The target is a polymerase nucleotidyl transferase domain-containing protein from Eubacteriales.

Target sequence: MIKEIKKDVSYKLEDEVKSEITKVKNTILDDFNDAYIYIFGSIAKGCYSKVSDIDILVLISIDKSVKEIRQIRHTLEDKIEKLILDREVDLKIYDKDRFYQLSTKPSFESEILDDLIDIRMW

Starting minibinder: STFYEDLRDVLRLAMQDIKAQPSKEAGFALLREAANDIREVLSFHGPEGIKTVDELVDFGVSVLREFVENNGDIEETTEEIVAFFRKKLSQ

Folding the sequences together gives this model.
Amino acid sequence: MIKEIKKDVSYKLEDEVKSEITKVKNTILDDFNDAYIYIFGSIAKGCYSKVSDIDILVLISIDKSVKEIRQIRHTLEDKIEKLILDREVDLKIYDKDRFYQLSTKPSFESEILDDLIDIRMW
Amino acid sequence: STFYEDLRDVLRLAMQDIKAQPSKEAGFALLREAANDIREVLSFHGPEGIKTVDELVDFGVSVLREFVENNGDIEETTEEIVAFFRKKLSQ
């Protein structure tokens, strides 16, 4: 059932956009070295515009409460804001097992799973 | 704690963060964070397999937008959102 997750987009991504995504990825991995990190949304699908957000999914492999996930997201967003990027970043953070559990049924999670691009090596 | 207790707690925290902002513009900018707060509660603690998550998030954000615009009351806004969720999730 698990689809192979691509490690690059299927089109020529603008260098400036890839540079910003890479900065976000490095910032997150500096704090969560073993996190799974992906892009999804219009950039991952190749249909983005100049105003499109950078959509980031982070999967963390430890059990956490909703309040703990909220605090982690806020901390990372503060650090990302200091990068002073041209694009806004929309950051989604899930427990890894919970994300896959939610994705087994028609949902937001099942929709984005099909579009994930693994950006760890970018 | 129950789903509705978690929902109330997260909504109060989101609205406290909004009220702490130096301007309405800064408050409106936190609506994306509030949408993520609501989605996380629904995704982690809500009923399994619900197909209305996006609708509930959109409603919650629309009410929070008015809360920011009108300098609304935290408890009244919390209960308005909870009441809608109770009605929608009971169907």

All the structures and binding outcomes that follow are computed predictions, and none has been measured.

## Trial 1: Positions 17 and 39

Asp17Tyr + Arg39Glu is far inferior by the score to the starting design, our first reference. In the reference, binder Asp17 on helix 1 forms a salt bridge with target Arg70, and Arg39 on helix 2 rests against target Phe108. The variant has no reliable predicted pose. Tyrosine cannot preserve the charge pair, but the charge reversal at 39 may matter too.

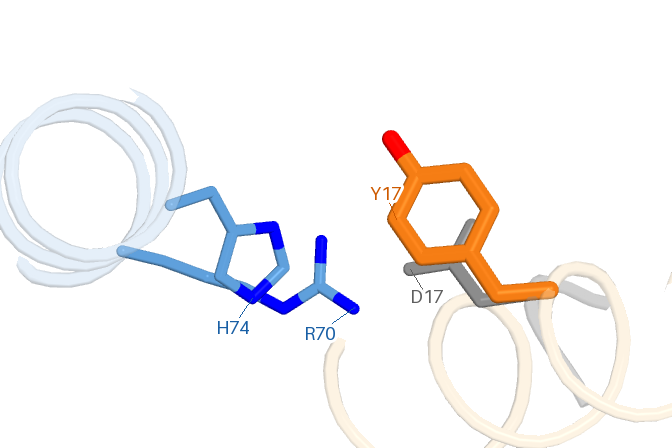
Asp17Tyr overlaid on the reference pose, with the old side chain gray, the new one orange and target Arg70 and His74 blue. Dashes in these pictures mark polar contacts in a single prediction; the discussion ignores those that don't recur across predictions.

## Trial 2: Positions 14 and 32

Ala14Glu + Arg32Lys also scores as far inferior. Binder Ala14 grazes target Arg70, while Arg32 bridges target Asp53 and Glu88 and lies against Asp90. Lysine keeps the charge but may span these acids less well than arginine's broad tip. With two substitutions and an uncertain pose, that remains an inference.

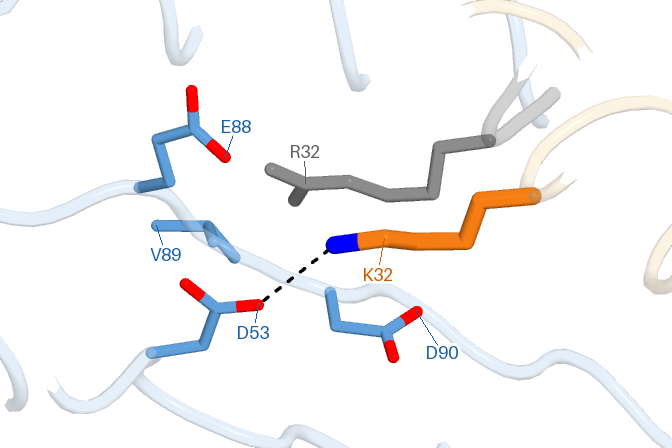
Arg32Lys beside target Asp53, Glu88 and Asp90.

## Trial 3: Positions 44 and 45

With Phe44Trp + His45Lys, the score is about level, so the reference stays. Tryptophan keeps phenylalanine's contacts with target Val66, Ile69 and Tyr94 and also reaches Asp95. Lysine only brushes target Val66, where histidine sat more closely. This patch seems to accept a larger ring, though the pair brings no net benefit.

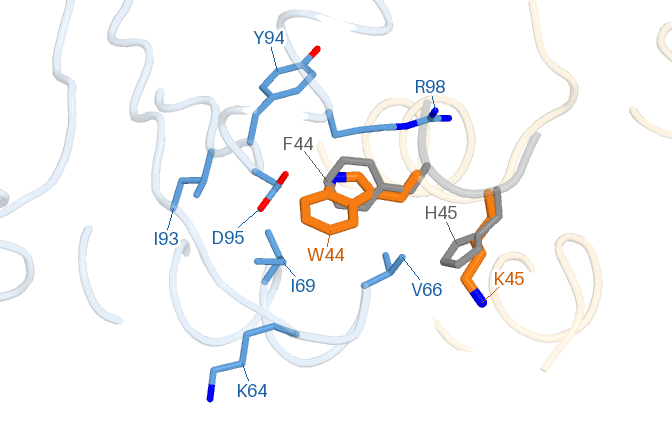
Phe44Trp + His45Lys near target Val66, Ile69, Tyr94 and Asp95.

## Trial 4: Positions 32 and 49

Arg32Phe + Gly49Asp is far inferior by the score, and its placement on the target is uncertain. Phenylalanine cannot replace arginine's salt bridges to target Asp53 and Glu88. The other substitution adds charge and restricts the backbone at a loop glycine that skims target Lys105, so either could be responsible.

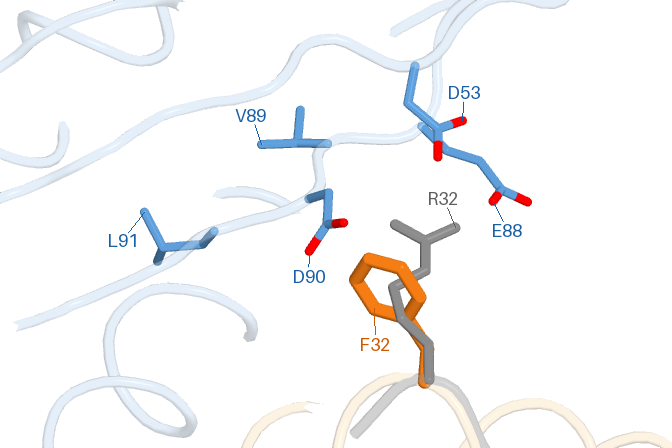
Arg32Phe overlaid on the reference pose, with target Asp53, Glu88 and Asp90.

## Trial 5: Positions 13 and 40

By the score, Leu13Phe + Glu40Ile is far inferior. Binder Leu13 lightly touches target Arg70 in the reference, and Glu40 pairs with target Arg73. Isoleucine gives up that salt bridge and phenylalanine adds bulk, but there is no dependable pose to show what goes amiss.

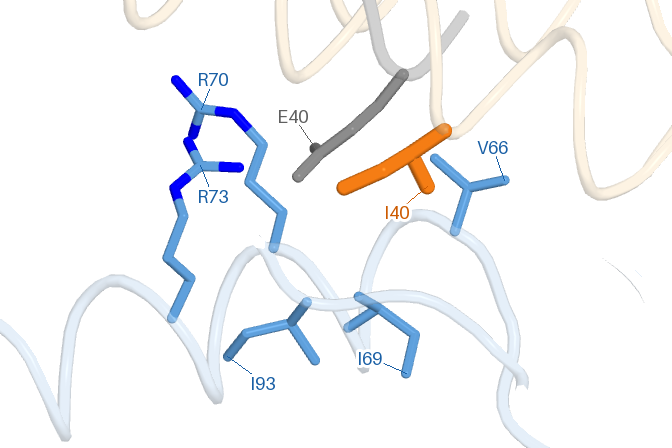
Glu40Ile among target Val66, Ile69, Arg70 and Arg73.

## Trial 6: Positions 14 and 39

Ala14Met + Arg39Tyr comes out far inferior as well. Methionine needs more room than the alanine beside target Arg70, and tyrosine replaces the arginine lying against target Phe108. The variant cannot be placed with confidence, and the old contacts do not settle why.

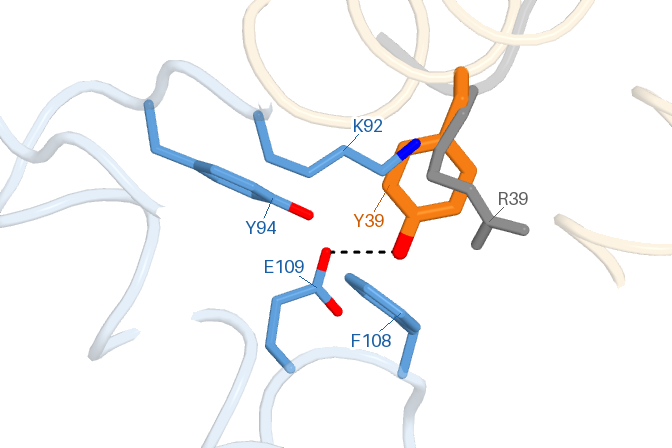
Arg39Tyr with target Lys92, Tyr94, Phe108 and Glu109.

## Trial 7: Positions 13 and 32

The score rates Leu13Asp + Arg32Lys far inferior, again without a trustworthy pose. Aspartate replaces the leucine near target Arg70, and lysine replaces the arginine bridging target Asp53 and Glu88. Every variant altering binder Arg32 has fared badly, which suggests that it matters, although each carries another substitution.

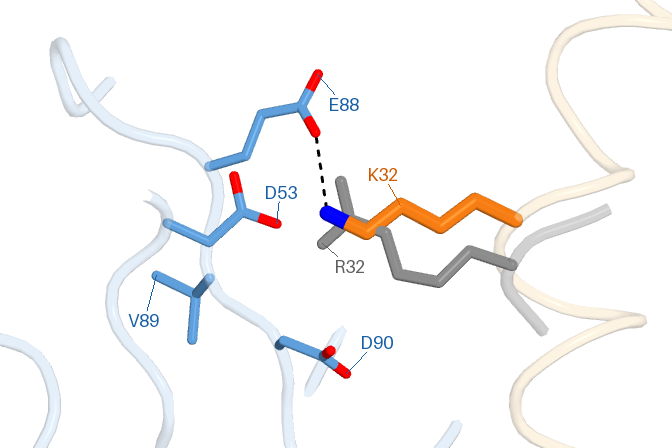
Arg32Lys with target Asp53, Glu88, Val89 and Asp90.

## Trial 8: Position 36

Asn36Glu alone is far inferior by the score. Binder Asn36 leans on target Arg73 and hydrogen-bonds to target Lys92. An acid might seem well suited to those basic partners, yet no reliable pose emerges. Perhaps glutamate is too long, or brings its charge too near target Glu77 and Asp90.

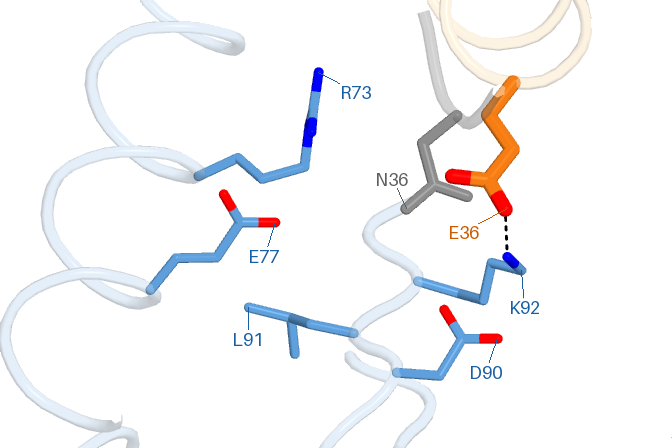
Asn36Glu among target Arg73, Glu77, Asp90 and Lys92.

## Trial 9: Position 33

Glu33Arg is far superior by the score and becomes the reference. The old glutamate pairs with target Arg73 but sits close to the like charge of target Glu77. Arginine instead forms salt bridges with target Glu77 and Asp78 and lies along His74. Turning repulsion into attraction probably explains the gain.

Elsewhere, binder Val10 now meets target Arg70, and binder Asp37 hydrogen-bonds to target His74. Binder Arg39, however, ends up near another positive charge, target Lys92.

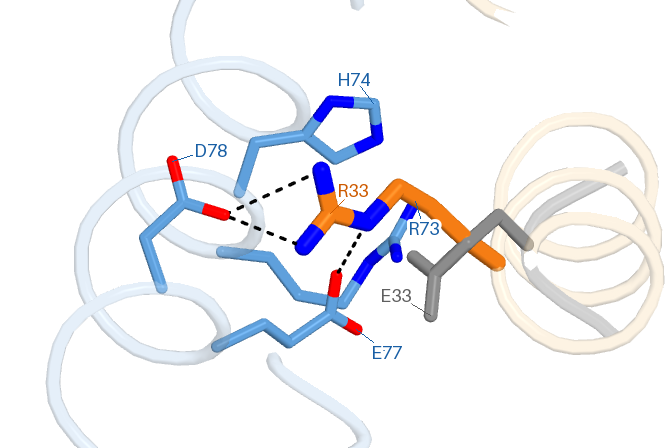
Glu33Arg with target Arg73, His74, Glu77 and Asp78.

## Trial 10: Positions 39 and 40

Arg39Phe + Glu40Leu scores as superior, and both substitutions are carried forward. Phenylalanine removes the like charge beside target Lys92 and nestles against that residue, Tyr94 and Phe108. Leucine trades the salt bridge to target Arg73 for contact with Val66, Ile69 and Arg70. Binder Arg33 also gains a salt bridge to target Glu81 and a backbone hydrogen bond with Arg73.

Nonpolar packing plausibly helps, though neither substitution is isolated. The similar Tyr39 and Ile40 fared badly earlier, so exact shape, their partner substitutions or the absence of Arg33 may have mattered.

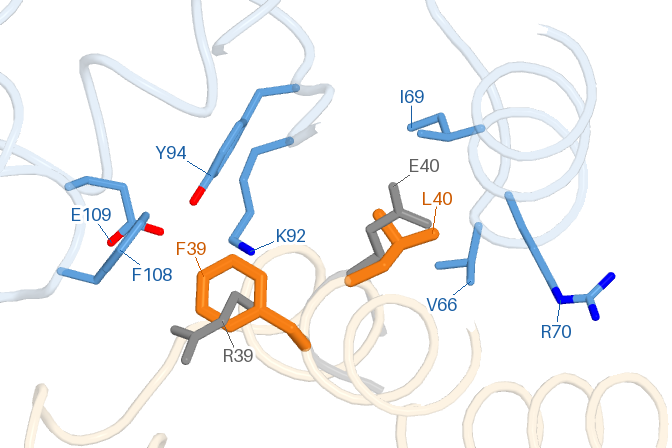
Arg39Phe + Glu40Leu with target Val66, Ile69, Arg70, Lys92, Tyr94 and Phe108.

## Trial 11: Positions 33 and 44

Against the new reference, Arg33Tyr + Phe44Ala is far inferior by the score. Tyrosine still touches target Glu77 but loses the salt bridges to Glu77, Asp78 and Glu81. Alanine hardly reaches target Val66 and no longer meets Ile69. Both charge pairing and hydrophobic contact suffer, and their costs cannot be separated.

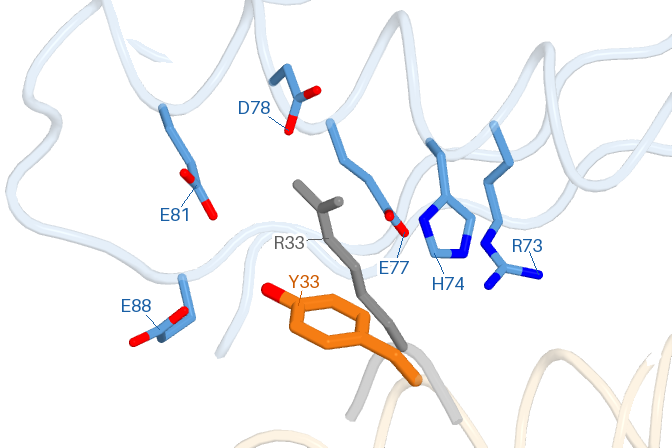
Arg33Tyr near target His74, Glu77, Asp78 and Glu81.

## Trial 12: Positions 17 and 40

Asp17Pro + Leu40Ile proves inferior by the score. Proline loses the salt bridge to target Arg70 and may strain helix 1. Isoleucine, which branches closer to the backbone than leucine, keeps target Ile69 but exchanges Val66 and Arg70 for Arg73. Binder Arg33 also loses its bridge to target Glu81.

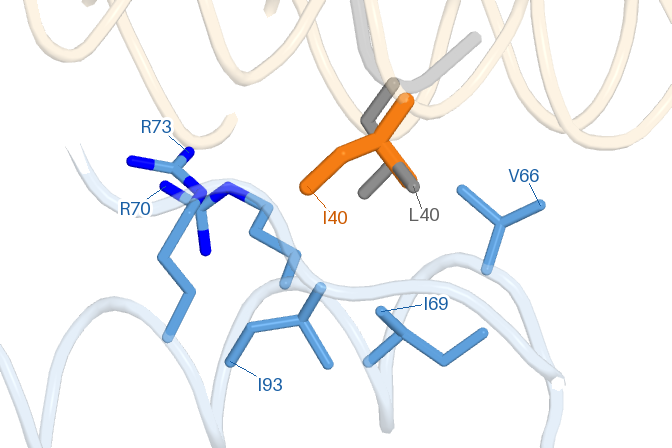
Leu40Ile beside target Val66, Ile69, Arg70 and Arg73.

## Trial 13: Positions 43 and 44

The score places Ser43Tyr + Phe44Leu as inferior to the reference. Tyrosine keeps serine's contacts, adds packing against target Ile93, Arg98 and Leu102, and hydrogen-bonds to the Ile93 backbone. Leucine retains target Val66 but loses Ile69 and a backbone hydrogen bond to Arg98. Losing the ring at 44 may outweigh the additions, or tyrosine may fit less well than its contacts imply.

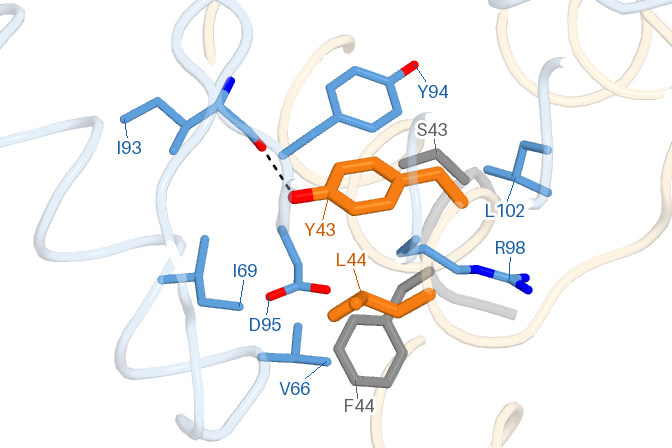
Ser43Tyr + Phe44Leu with target Val66, Ile69, Ile93, Tyr94, Arg98 and Leu102.

## Trial 14: Positions 37 and 46

Asp37Ser + Gly46Asp is far inferior by the score, leaving the pose unresolved. Binder Asp37 forms salt bridges with target Arg70 and Arg73 and a hydrogen bond with His74, a network that a short, neutral serine is unlikely to sustain. Replacing the glycine near target Arg98 and Leu102 could also disturb the binder's loop.

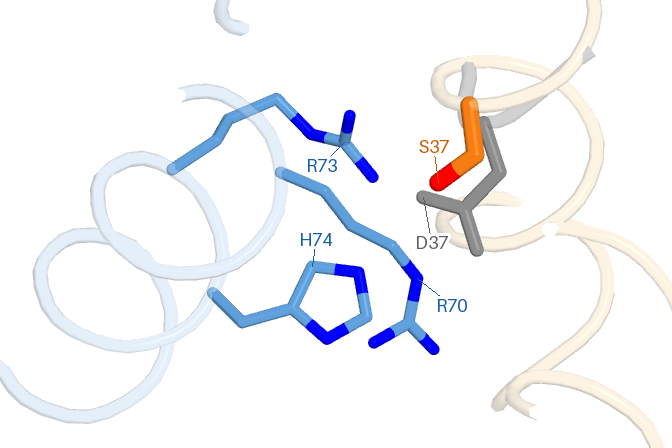
Asp37Ser overlaid on the reference pose, with target Arg70, Arg73 and His74.

## Trial 15: Positions 48 and 50

Glu48Phe + Ile50Ala is superior by the score and takes over as the reference. Binder Glu48 has no consistent target contact, whereas Phe48 makes a backbone-to-backbone hydrogen bond with target Phe108. On helix 3, alanine keeps isoleucine's contacts with target Phe108 and Glu111 but drops Ser107.

Binder Pro47 now meets target Lys105 and binder Arg32 adds a salt bridge to target Asp90, while Ser43 loses its backbone bond to target Arg98. Since the new bond at 48 uses the main chain, the benefit may come from how the loop settles rather than from the ring.

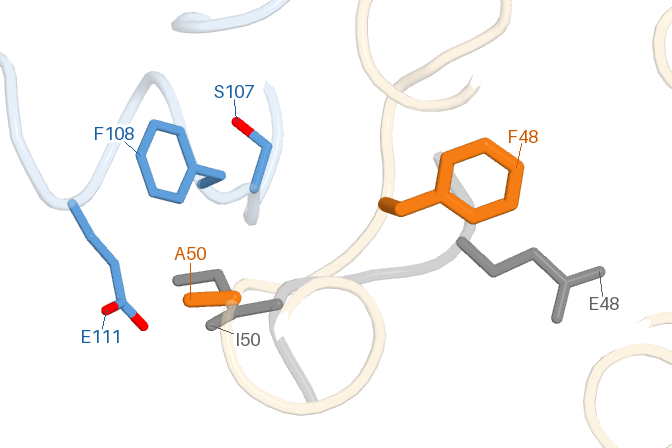
Glu48Phe + Ile50Ala beside target Ser107, Phe108 and Glu111.

## Trial 16: Positions 48 and 50 again

Phe48Trp + Ala50Gly leaves the score essentially unchanged and is not kept. Tryptophan preserves the main-chain bond with target Phe108, consistent with the exact ring mattering little. Glycine exchanges alanine's packing for a backbone hydrogen bond to target Glu111.

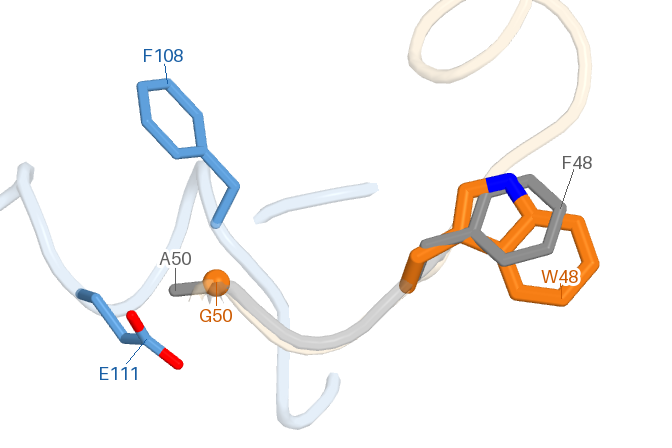
Phe48Trp + Ala50Gly with target Phe108 and Glu111.

## Trial 17: Positions 10 and 45

By the score, Val10Tyr + His45Tyr is inferior. Tyr10 keeps valine's contact with target Arg70 and adds Val66, while position 45 remains peripheral. However, binder Asp6 loses touch with target Val66, and binder Asp9 loses its packing and salt bridge with target Lys67. The larger side chain at 10 may be displacing its neighbours on helix 1.

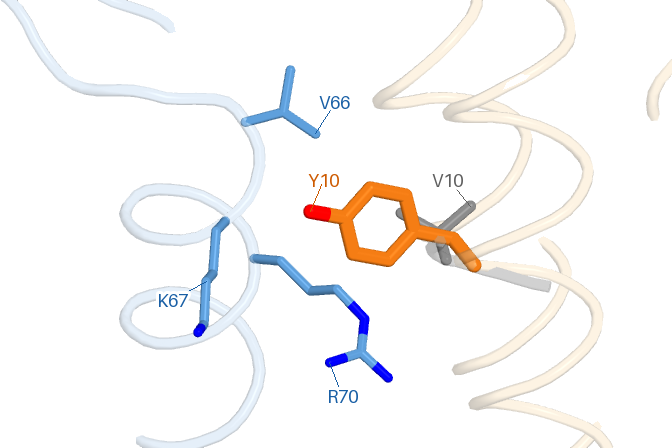
Val10Tyr near target Val66, Lys67 and Arg70.

## Trial 18: Position 13

Leu13Asp scores about the same as the reference, which is retained. Leucine rests against target Lys67 and Arg70, while aspartate only skims them. Binder Asp9 loses its bridge to target Lys67, and binder Arg33 gains a hydrogen bond to the backbone of target His74. This tolerance points toward Arg32Lys as the problem in trial 7, though the reference has changed since then.

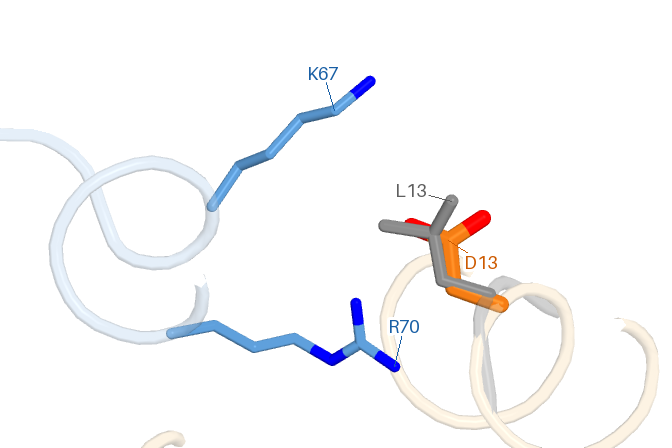
Leu13Asp beside target Lys67 and Arg70.

## What the target wants

The best design is the one from trial 15, carrying Glu33Arg + Arg39Phe + Glu40Leu + Glu48Phe + Ile50Ala. It is far superior to the start by the score, and its interface is predicted with confidence.

Final sequence: STFYEDLRDVLRLAMQDIKAQPSKEAGFALLRRAANDIFLVLSFHGPFGAKTVDELVDFGVSVLREFVENNGDIEETTEEIVAFFRKKLSQ

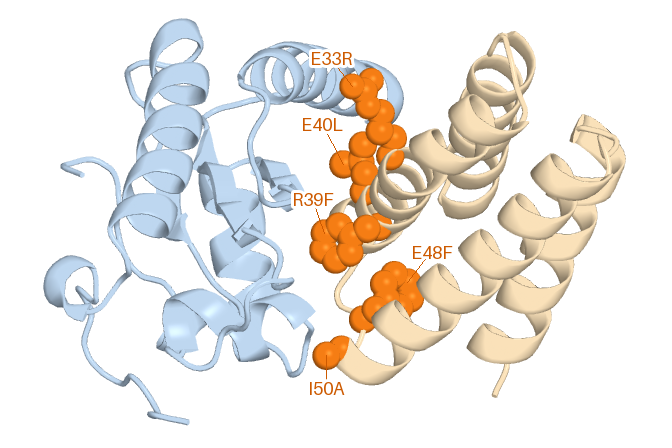
The final complex, with the target pale blue, the binder pale orange and the side chains that differ from the start as orange spheres.

The predictions favor an interface carried by helix 2, with charges matched to each patch of the target. Binder Arg32 faces target Asp53, Glu88 and Asp90, and binder Arg33 faces target Glu77, Asp78 and Glu81. Arginine at 33 is the only gain traced to a single substitution. Next to these, a neutral Asn36 bonds to target Lys92, and an acidic Asp37 pairs with target Arg70 and Arg73. Helix 1 supports them with Asp9 and Asp17, opposite target Lys67 and Arg70.

Further along helix 2, the preference turns hydrophobic: Phe39 against target Tyr94 and Phe108, and Leu40 and Phe44 over target Val66 and Ile69. Beyond it, the predictions favor an aromatic residue at binder position 48 together with a small one at 50, with the loop backbone bonding to target Phe108.

The clearest things to avoid in the binder are glutamates at 33 and 36. Paired substitutions also argue, less directly, against replacing Arg32, Asp17 or Asp37, shrinking Phe44, putting isoleucine at 40, or crowding helix 1 with larger side chains.